The target was the phosphatase NudJ from Cellvibrionales.

Target sequence: MVNQIHLTVAVVVEHKRRFLMVREIRNGIELYNQPAGHVESGETPMEAAIREALEETTWHVVPTAIISFTTFRAPANDITYYRLAFAADADRSDPLRVIDPDIEEAMWLTYEEILQKRQQLRSPMVLEAIEDYRRGIFYSLDLLKTHR

Starting minibinder sequence: SMEELQEELKELLEEITEFLEELLERGEIDEDEFYAKYYAFKPGAFYEVEDEEDLEELIERIRERFEEFIEEYR

Backbone model:
């Protein structure tokens, strides 16, 4: 039996009451998410979060806190997703960088605009991370230890 | 074709949404339950399909779970 466990990361980046989001199309379905993706071999979760934000949105971000570590079991394909969500600040954009071709668009959306898209969010974890961020419950990055 | 299967998936998800909206309107579920069930069927994690065969299997699994869910409300 194939054990399908996926370790992923995401960044919640707020600037002037807008959140950095990405739009993608999967199997003909339009979806919205934070910048997010799998942790790759040899990188830390924080490095993965920074890399995914840059690749998907052209923004260099600086993680400031952990928001949550969430488990989501995909009902149709027996995949379990573990999602480590970071709060991060937008440092600078790299406007000449080509966004990952799997991403249709990166955008800054208000909380209200995200709520209007609730049925198009990729998973329940997308809104949950925004809600947790807005509650102001953060955990220290020191929770994440690295041995190289 | 892949396009035909993608349309079939879209139609199935619309059917599921309509059923959940009916349950919500009748007060049989609340808004939290609506989105919990909605995401149980929506493809937040389903998008690792490689070909038509994978997508066909995904659609079948979703349809089976939906049929089981309907039985809970009969």
């Amino acid at each position: 039996m194939v054990n399908q466990i996926h370790l992923t990361v995401a960044v919640v980046v707020e600037h002037k009451r807008r959140f950095l989001m990405v739009r993608e199309i999967r199997n003909g379905i339009e979806l919205y998410n934070q910048p997010a993706g799998h942790v790759e071999s040899g990188e830390t979760p924080m490095e993965a979060a920074i890399r995914e934000a840059l690749e998907e949105t052209t923004w260099h971000v600086v993680p400031t806190a952990i928001i949550s570590f969430t488990t989501f079991r995909a009902p149709a394909n027996d995949i379990t997703y573990y999602r480590l969500a970071f709060a991060a600040d937008a440092d600078r954009s790299d406007p000449l960088r080509v966004i990952d071709p799997d991403i249709e668009e990166a955008m800054w959306l208000t909380y209200e605009e995200i709520l209007q898209k609730r049925q198009q969010l990729r998973s329940p974890m997308v809104l949950e991370a925004i809600e947790d961020y807005r509650r102001g419950i953060f955990y220290s990055l020191d929770l994440l230890k690295t041995h190289r | 074709s892949m396009e035909e299967l993608q349309e079939e998936l879209k139609e199935l998800l619309e059917e599921i949404t309509e059923f959940l909206e009916e349950l919500l309107e009748r007060g049989e579920i609340d808004e939290d339950e609506f989105y919990a069930k909605y995401y149980a069927f929506k493809p937040g994690a389903f998008y690792e399909v490689e070909d038509e065969e994978d997508l066909e299997e995904l659609i079948e699994r979703i349809r089976e779970r939906f049929e089981e869910f309907i039985e809970e409300y009969r």

All structures and effects on binding described here came from computational prediction, not from laboratory tests.

P43F, in helix 2 of the binder, raised predicted binding relative to the starting design. Pro43 had made no consistent contact, whereas Phe43 lay against target Phe72, Ala74, Tyr81 and Ser123, probably filling a largely nonpolar patch. The binder also shifted: its Phe46 moved from target Ala74 to Arg26, and its Tyr39 and Ala45 gained hydrogen bonds to the backbone of target Leu121 and to Asn27, respectively. This mutant became the parent sequence, the best design so far and the basis for further changes.

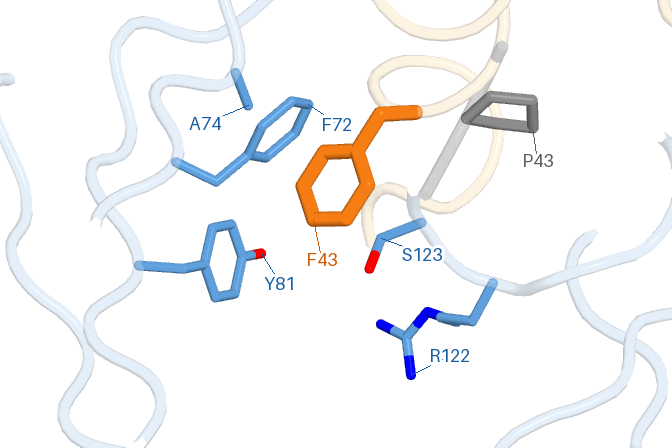
P43F near target Phe72, Ala74, Tyr81 and Ser123, with the old side chain gray, the new one orange and target residues blue. In every panel, a dashed line is a polar contact in that particular model; the discussion ignores those that don't recur across predictions.

The model indicated that L13D, in helix 1, weakened the interface. Leu13 had rested against Ile29 on a target strand, and with aspartate the binder could not be placed reliably. A charged group presumably suited this hydrophobic contact poorly, and Leu13 was kept.

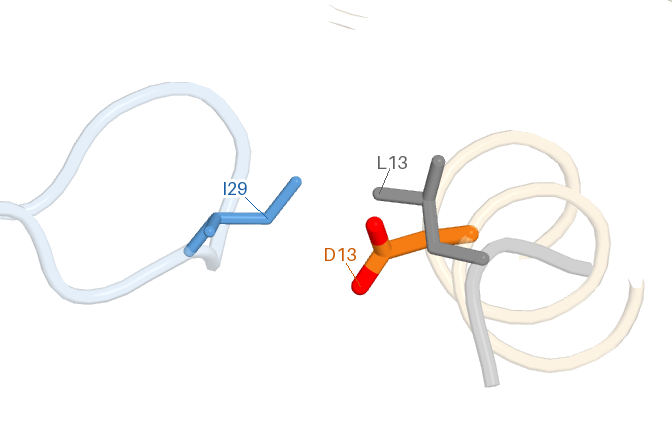
L13D and target Ile29.

For the A45Y mutant, predicted binding was weaker than that of the parent sequence. Ala45, in helix 2, had hydrogen-bonded to target Asn27 through its backbone, and the mutant gave no dependable complex. Tyrosine may have been too bulky for so close an approach, and alanine stayed.

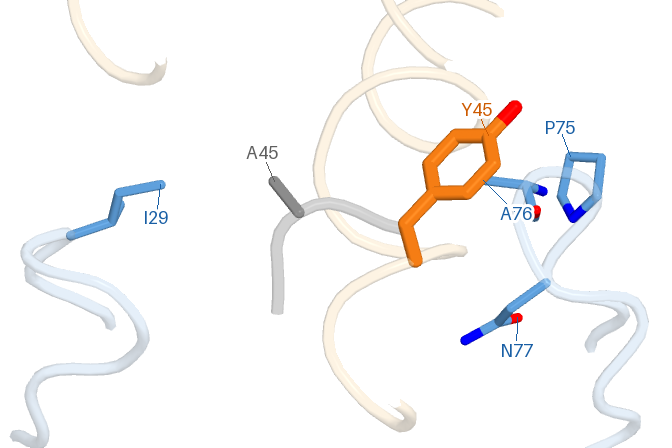
A45Y, overlaid on the earlier design's pose, with target Ile29, Pro75, Ala76 and Asn77.

Y38D and K42Q together, both in helix 2, sharply lowered predicted binding and were discarded. Tyr38 and Lys42 had each hydrogen-bonded to the backbone of target Gln119, and Tyr38 had also lain against that residue. The mutant's position was uncertain. Disrupted contact with Gln119 was a plausible cause, but the two changes could not be separated.

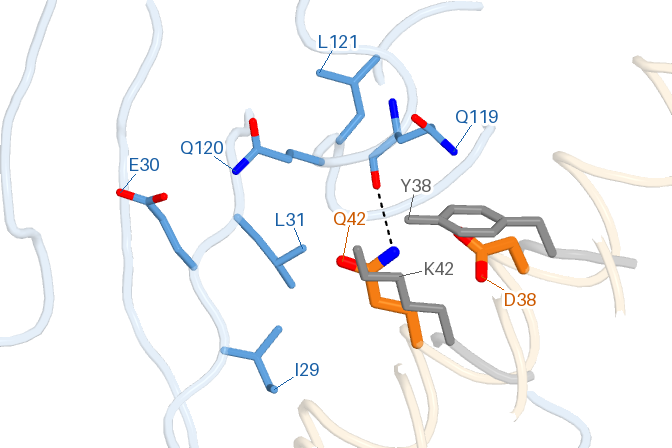
Y38D and K42Q with target Ile29, Leu31, Gln119, Gln120 and Leu121.

In the model, Y35K greatly weakened the interface and was rejected. Tyr35, in helix 2, had covered the helical target residues Arg118 and Gln119, and no reliable arrangement emerged with lysine. The change removed a flat ring and introduced a positive charge near Arg118, either of which could have been costly.

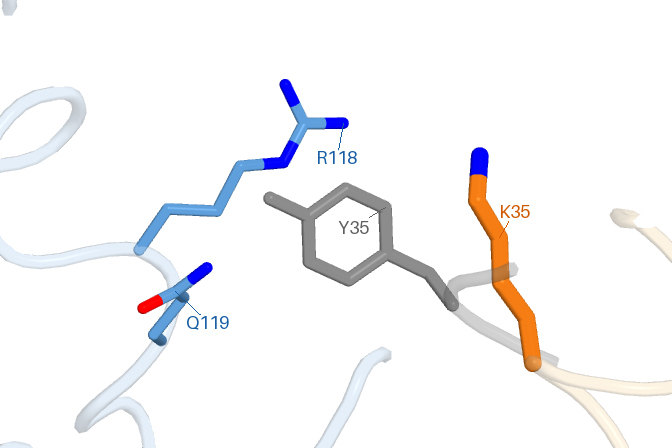
Y35K with target Arg118 and Gln119.

The R65N mutant was predicted to bind on par with the parent sequence and was not adopted. Arg65, in helix 3, had leaned on target Pro75, while the shorter asparagine only grazed Pro75 and Ala76. This loop contact apparently contributed little.

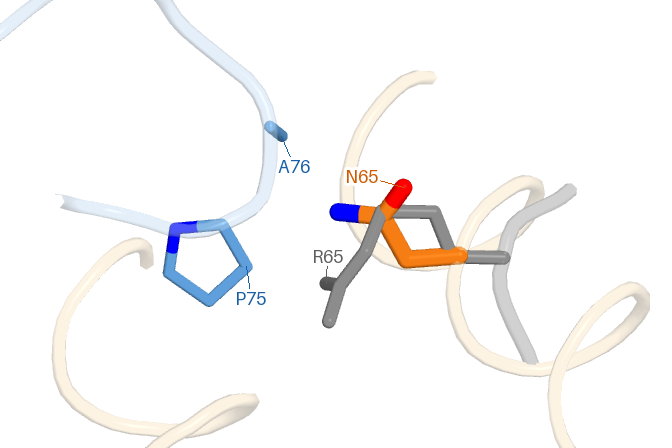
R65N with target Pro75 and Ala76.

With L58Y, also in helix 3, computed binding fell. Leu58 had only brushed target Asn27. Tyrosine reached target Ala76, but binder Leu13 lost its contact with target Ile29. The new contact may have come at the expense of a more useful one, and Leu58 was retained.

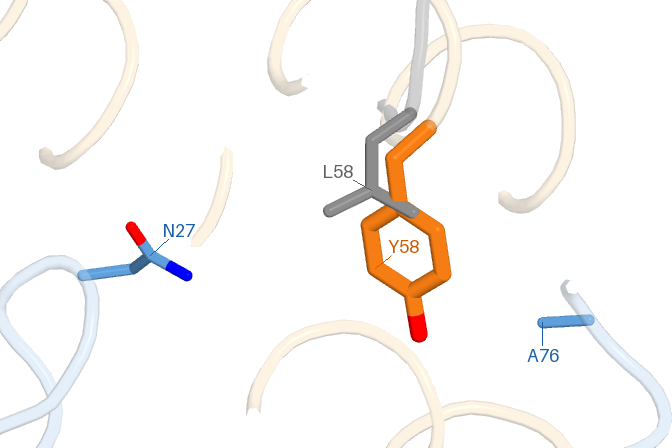
L58Y with target Asn27 and Ala76.

Modelling suggested that F46H, in helix 2, left the strength of the interface essentially intact. Phe46 had sat among target Arg26, Ile29, Leu31 and Arg122. Histidine kept all but Ile29 and added a hydrogen bond to the Arg122 backbone. Elsewhere, binder Leu55 met target Asn27, while binder Lys42 lost its bond to target Gln119. Gains and losses seemed to cancel, and the change was not kept.

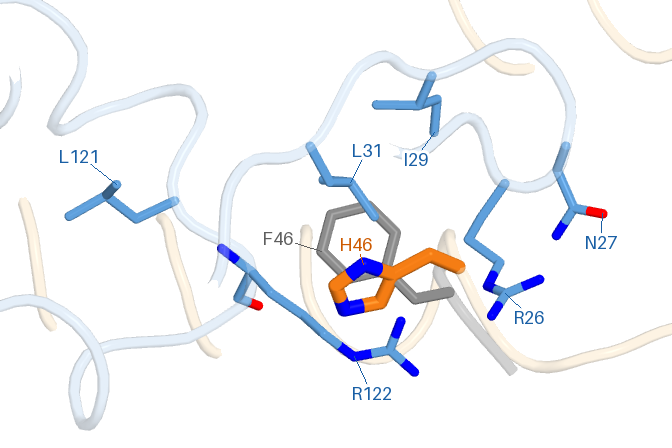
F46H with target Arg26, Ile29, Leu31 and Arg122.

For Y47L, in a binder loop, expected binding was similar to that of the parent sequence, which stayed in place. Leucine lost the contact with target Ile79 but preserved the one with Asn77, along with the hydrogen bond from the binder backbone to Asn27. The aromatic ring therefore appeared dispensable.

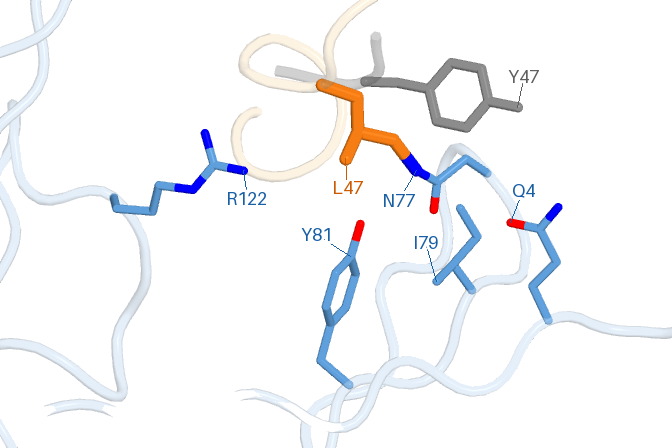
Y47L with target Asn77, Ile79 and Tyr81.

F34L, in helix 2, reduced predicted binding and was dropped. Both side chains made only marginal contact with target Gln119, so the local contacts did not explain the result. Binder Phe46 lost target Arg26 while binder Leu55 gained target Asn27, suggesting an indirect effect on how the binder sat.

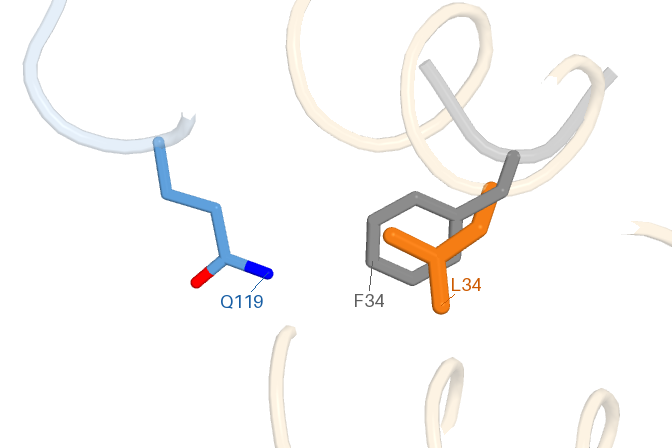
F34L and target Gln119.

According to the model, Y35W strengthened the interface, and this mutant became the parent sequence. Tryptophan lay against target Arg118 and Gln119, as tyrosine had. Binder Leu55 gained contact with target Asn27, and binder Tyr39 lost its bond to the target Leu121 backbone. Taken with Y35K, the result suggested that these long polar side chains favored a broad aromatic face lying across them.

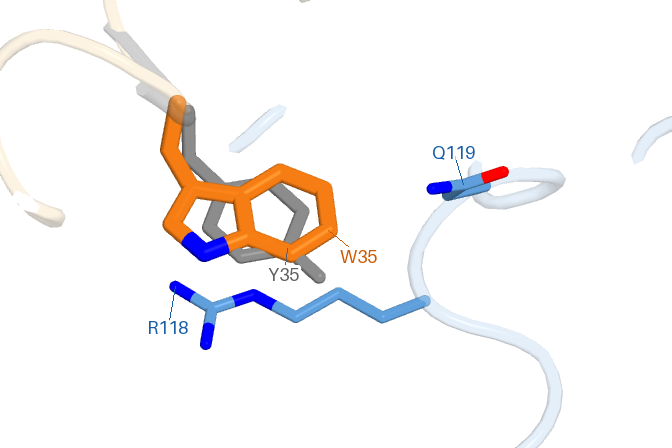
Y35W with target Arg118 and Gln119.

The Y38W mutant had weaker predicted binding than the new parent sequence and was set aside. Tryptophan remained against target Gln119 but lacked tyrosine's hydrogen bond to its backbone. That loss probably mattered in this setting, and a new contact between binder Arg65 and target Ala76 did not compensate.

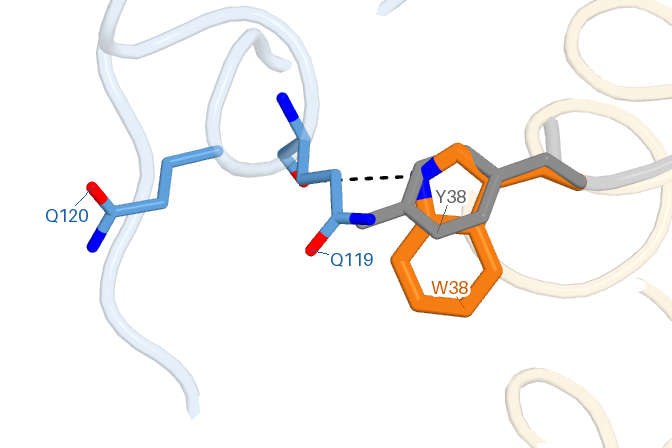
Y38W with target Gln119 and Gln120.

K10R and E21Q, both in helix 1, left computed binding about level, and neither was carried forward. Lys10 had rested on target Gly28, and arginine hydrogen-bonded to that residue's backbone instead. Position 21 stayed at the fringe of target Gln119, and binder Arg65 again reached target Ala76. The added hydrogen bond brought no evident net benefit.

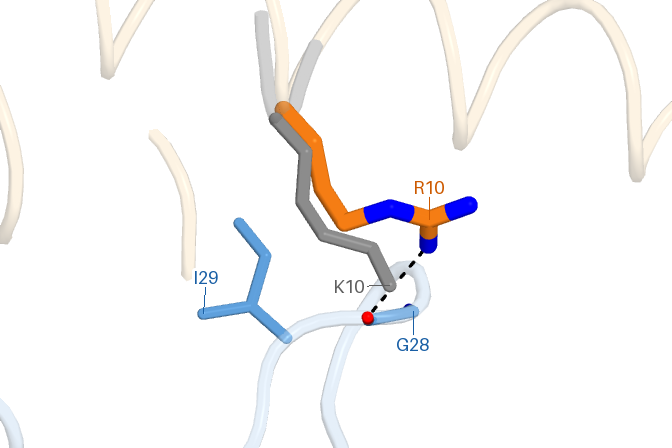
K10R with target Gly28 and Ile29.

The model found that L9D and K42L together severely weakened the interface, and the pair was rejected. Leu9, in helix 1, had contacted target Ile29, and Lys42 had bonded to the target Gln119 backbone. The mutant could not be positioned with confidence. Aspartate beside Ile29 recalled L13D, although this mutant could not assign the loss to either change.

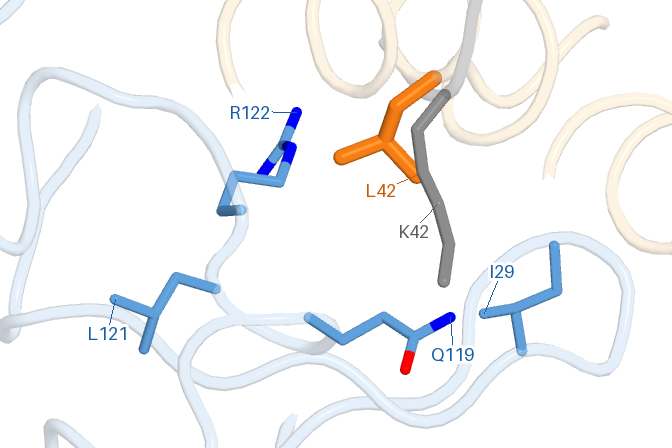
K42L with target Ile29, Gln119, Leu121 and Arg122.

Predicted binding of the F19Y mutant roughly matched that of the parent sequence, which was retained. Neither residue at this helix 1 position made lasting contact with the target, so the added hydroxyl presumably had nothing there to engage.

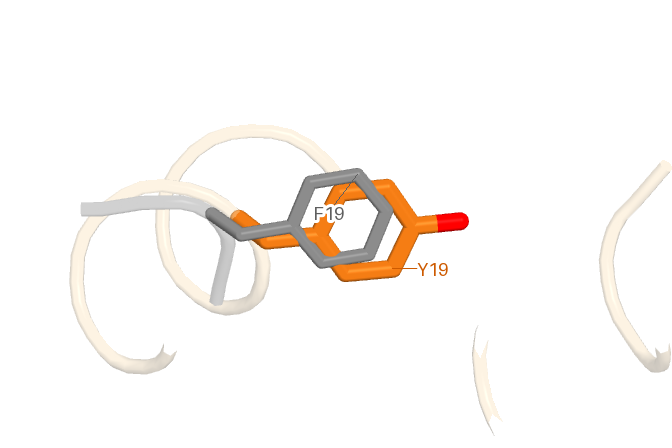
F19Y, with no target residue close enough to be drawn.

L13M in helix 1, combined with V49I in a loop, lowered predicted binding, and neither was kept. Methionine failed to maintain leucine's contact with target Ile29, while position 49 still only skimmed target Asn27. Binder Gln6, Tyr47 and Leu55 also lost contacts with target Gly28, Asn77 and Asn27, respectively. The result was consistent with a preference for leucine at position 13, but V49I could have contributed.

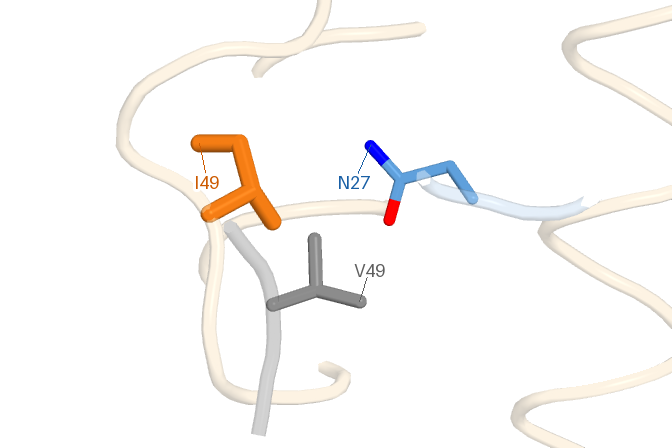
V49I and target Asn27.

Modelling indicated that F46I strengthened the interface, and the change entered the parent sequence. Isoleucine kept the contacts with target Arg26, Leu31 and Arg122, though not Ile29, and binder Lys42 gained a hydrogen bond to the target Leu121 backbone. Since histidine had also been tolerated, the site did not seem to require phenylalanine, and a compact branched side chain may have let neighboring residues settle closer.

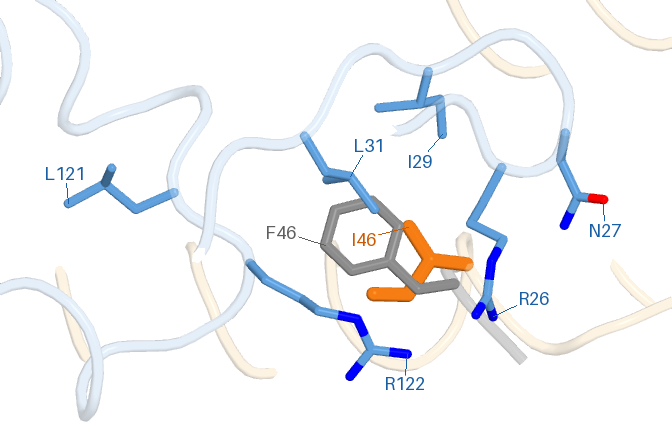
F46I with target Arg26, Ile29, Leu31, Leu121 and Arg122.

For the mutant combining Y38W and K42L, predicted binding was stronger than that of the parent sequence, and both changes were kept. Leu42 traded lysine's hydrogen bonds to the backbones of target Gln119 and Leu121 for a hydrophobic contact with Leu31. Trp38 lay against target Gln119 and this time preserved the bond to its backbone, while binder Thr17 gained a hydrogen bond to Gln119. Because Y38W alone had been unfavorable, tryptophan may have needed Leu42, the newly present Ile46, or both. The benefit of K42L here also pointed toward L9D as the likelier cause of the earlier loss.

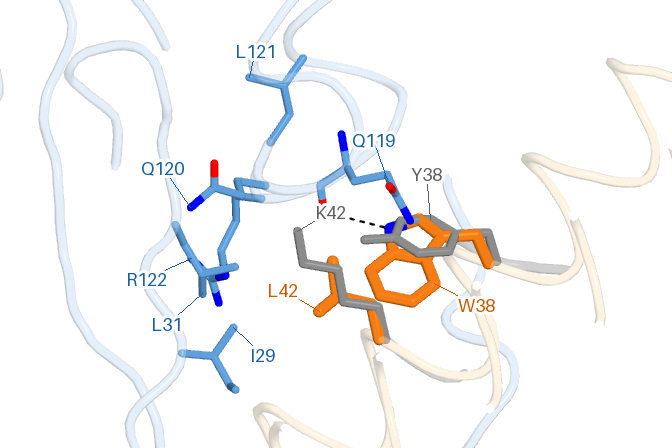
Y38W and K42L with target Leu31, Gln119, Leu121 and Arg122.

This mutant was the best design overall, carrying Y35W, Y38W, K42L, P43F and F46I, all in helix 2. It was predicted to bind far better than the starting design, with a confidently modelled interface.

Final sequence: SMEELQEELKELLEEITEFLEELLERGEIDEDEFWAKWYAFLFGAIYEVEDEEDLEELIERIRERFEEFIEEYR

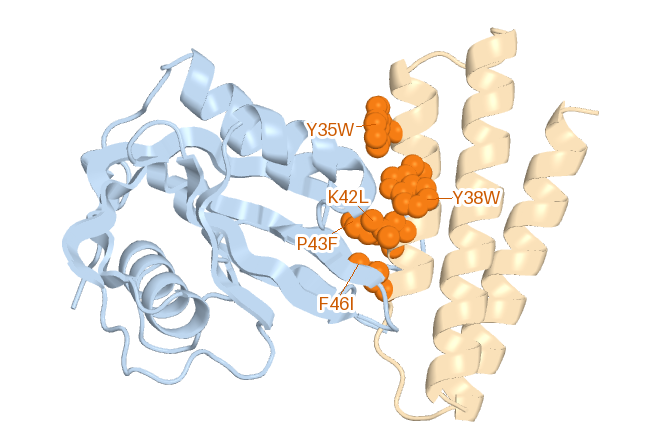
The final complex, with the target pale blue, the binder pale orange and side chains that differ from the start as orange spheres.

For this target, the predictions favored a binder whose helix 2 presented aromatic and aliphatic side chains. Trp35 and Trp38 covered the target's Arg118 and Gln119 region, supported by hydrogen bonds from Thr17, Trp38 and Tyr39, although Trp38 was favorable only alongside Leu42 and Ile46. Phe43 supplied a ring against target Phe72 and Ala74. Leu42 met target Leu31, and Ile46 sat among target Arg26, Leu31, Arg122 and, in the final model, Ile29. From helix 1, Leu9 and Leu13 provided nonpolar cover for target Ile29, while the backbones of Ala45 and Tyr47 hydrogen-bonded to target Asn27.

The predictions disfavored aspartate facing target Ile29, lysine at binder position 35, tyrosine at 45 or 58, leucine at 34, and the pairing of Asp38 with Gln42. The changes tried at binder positions 10, 19, 21, 47 and 65 made little computed difference.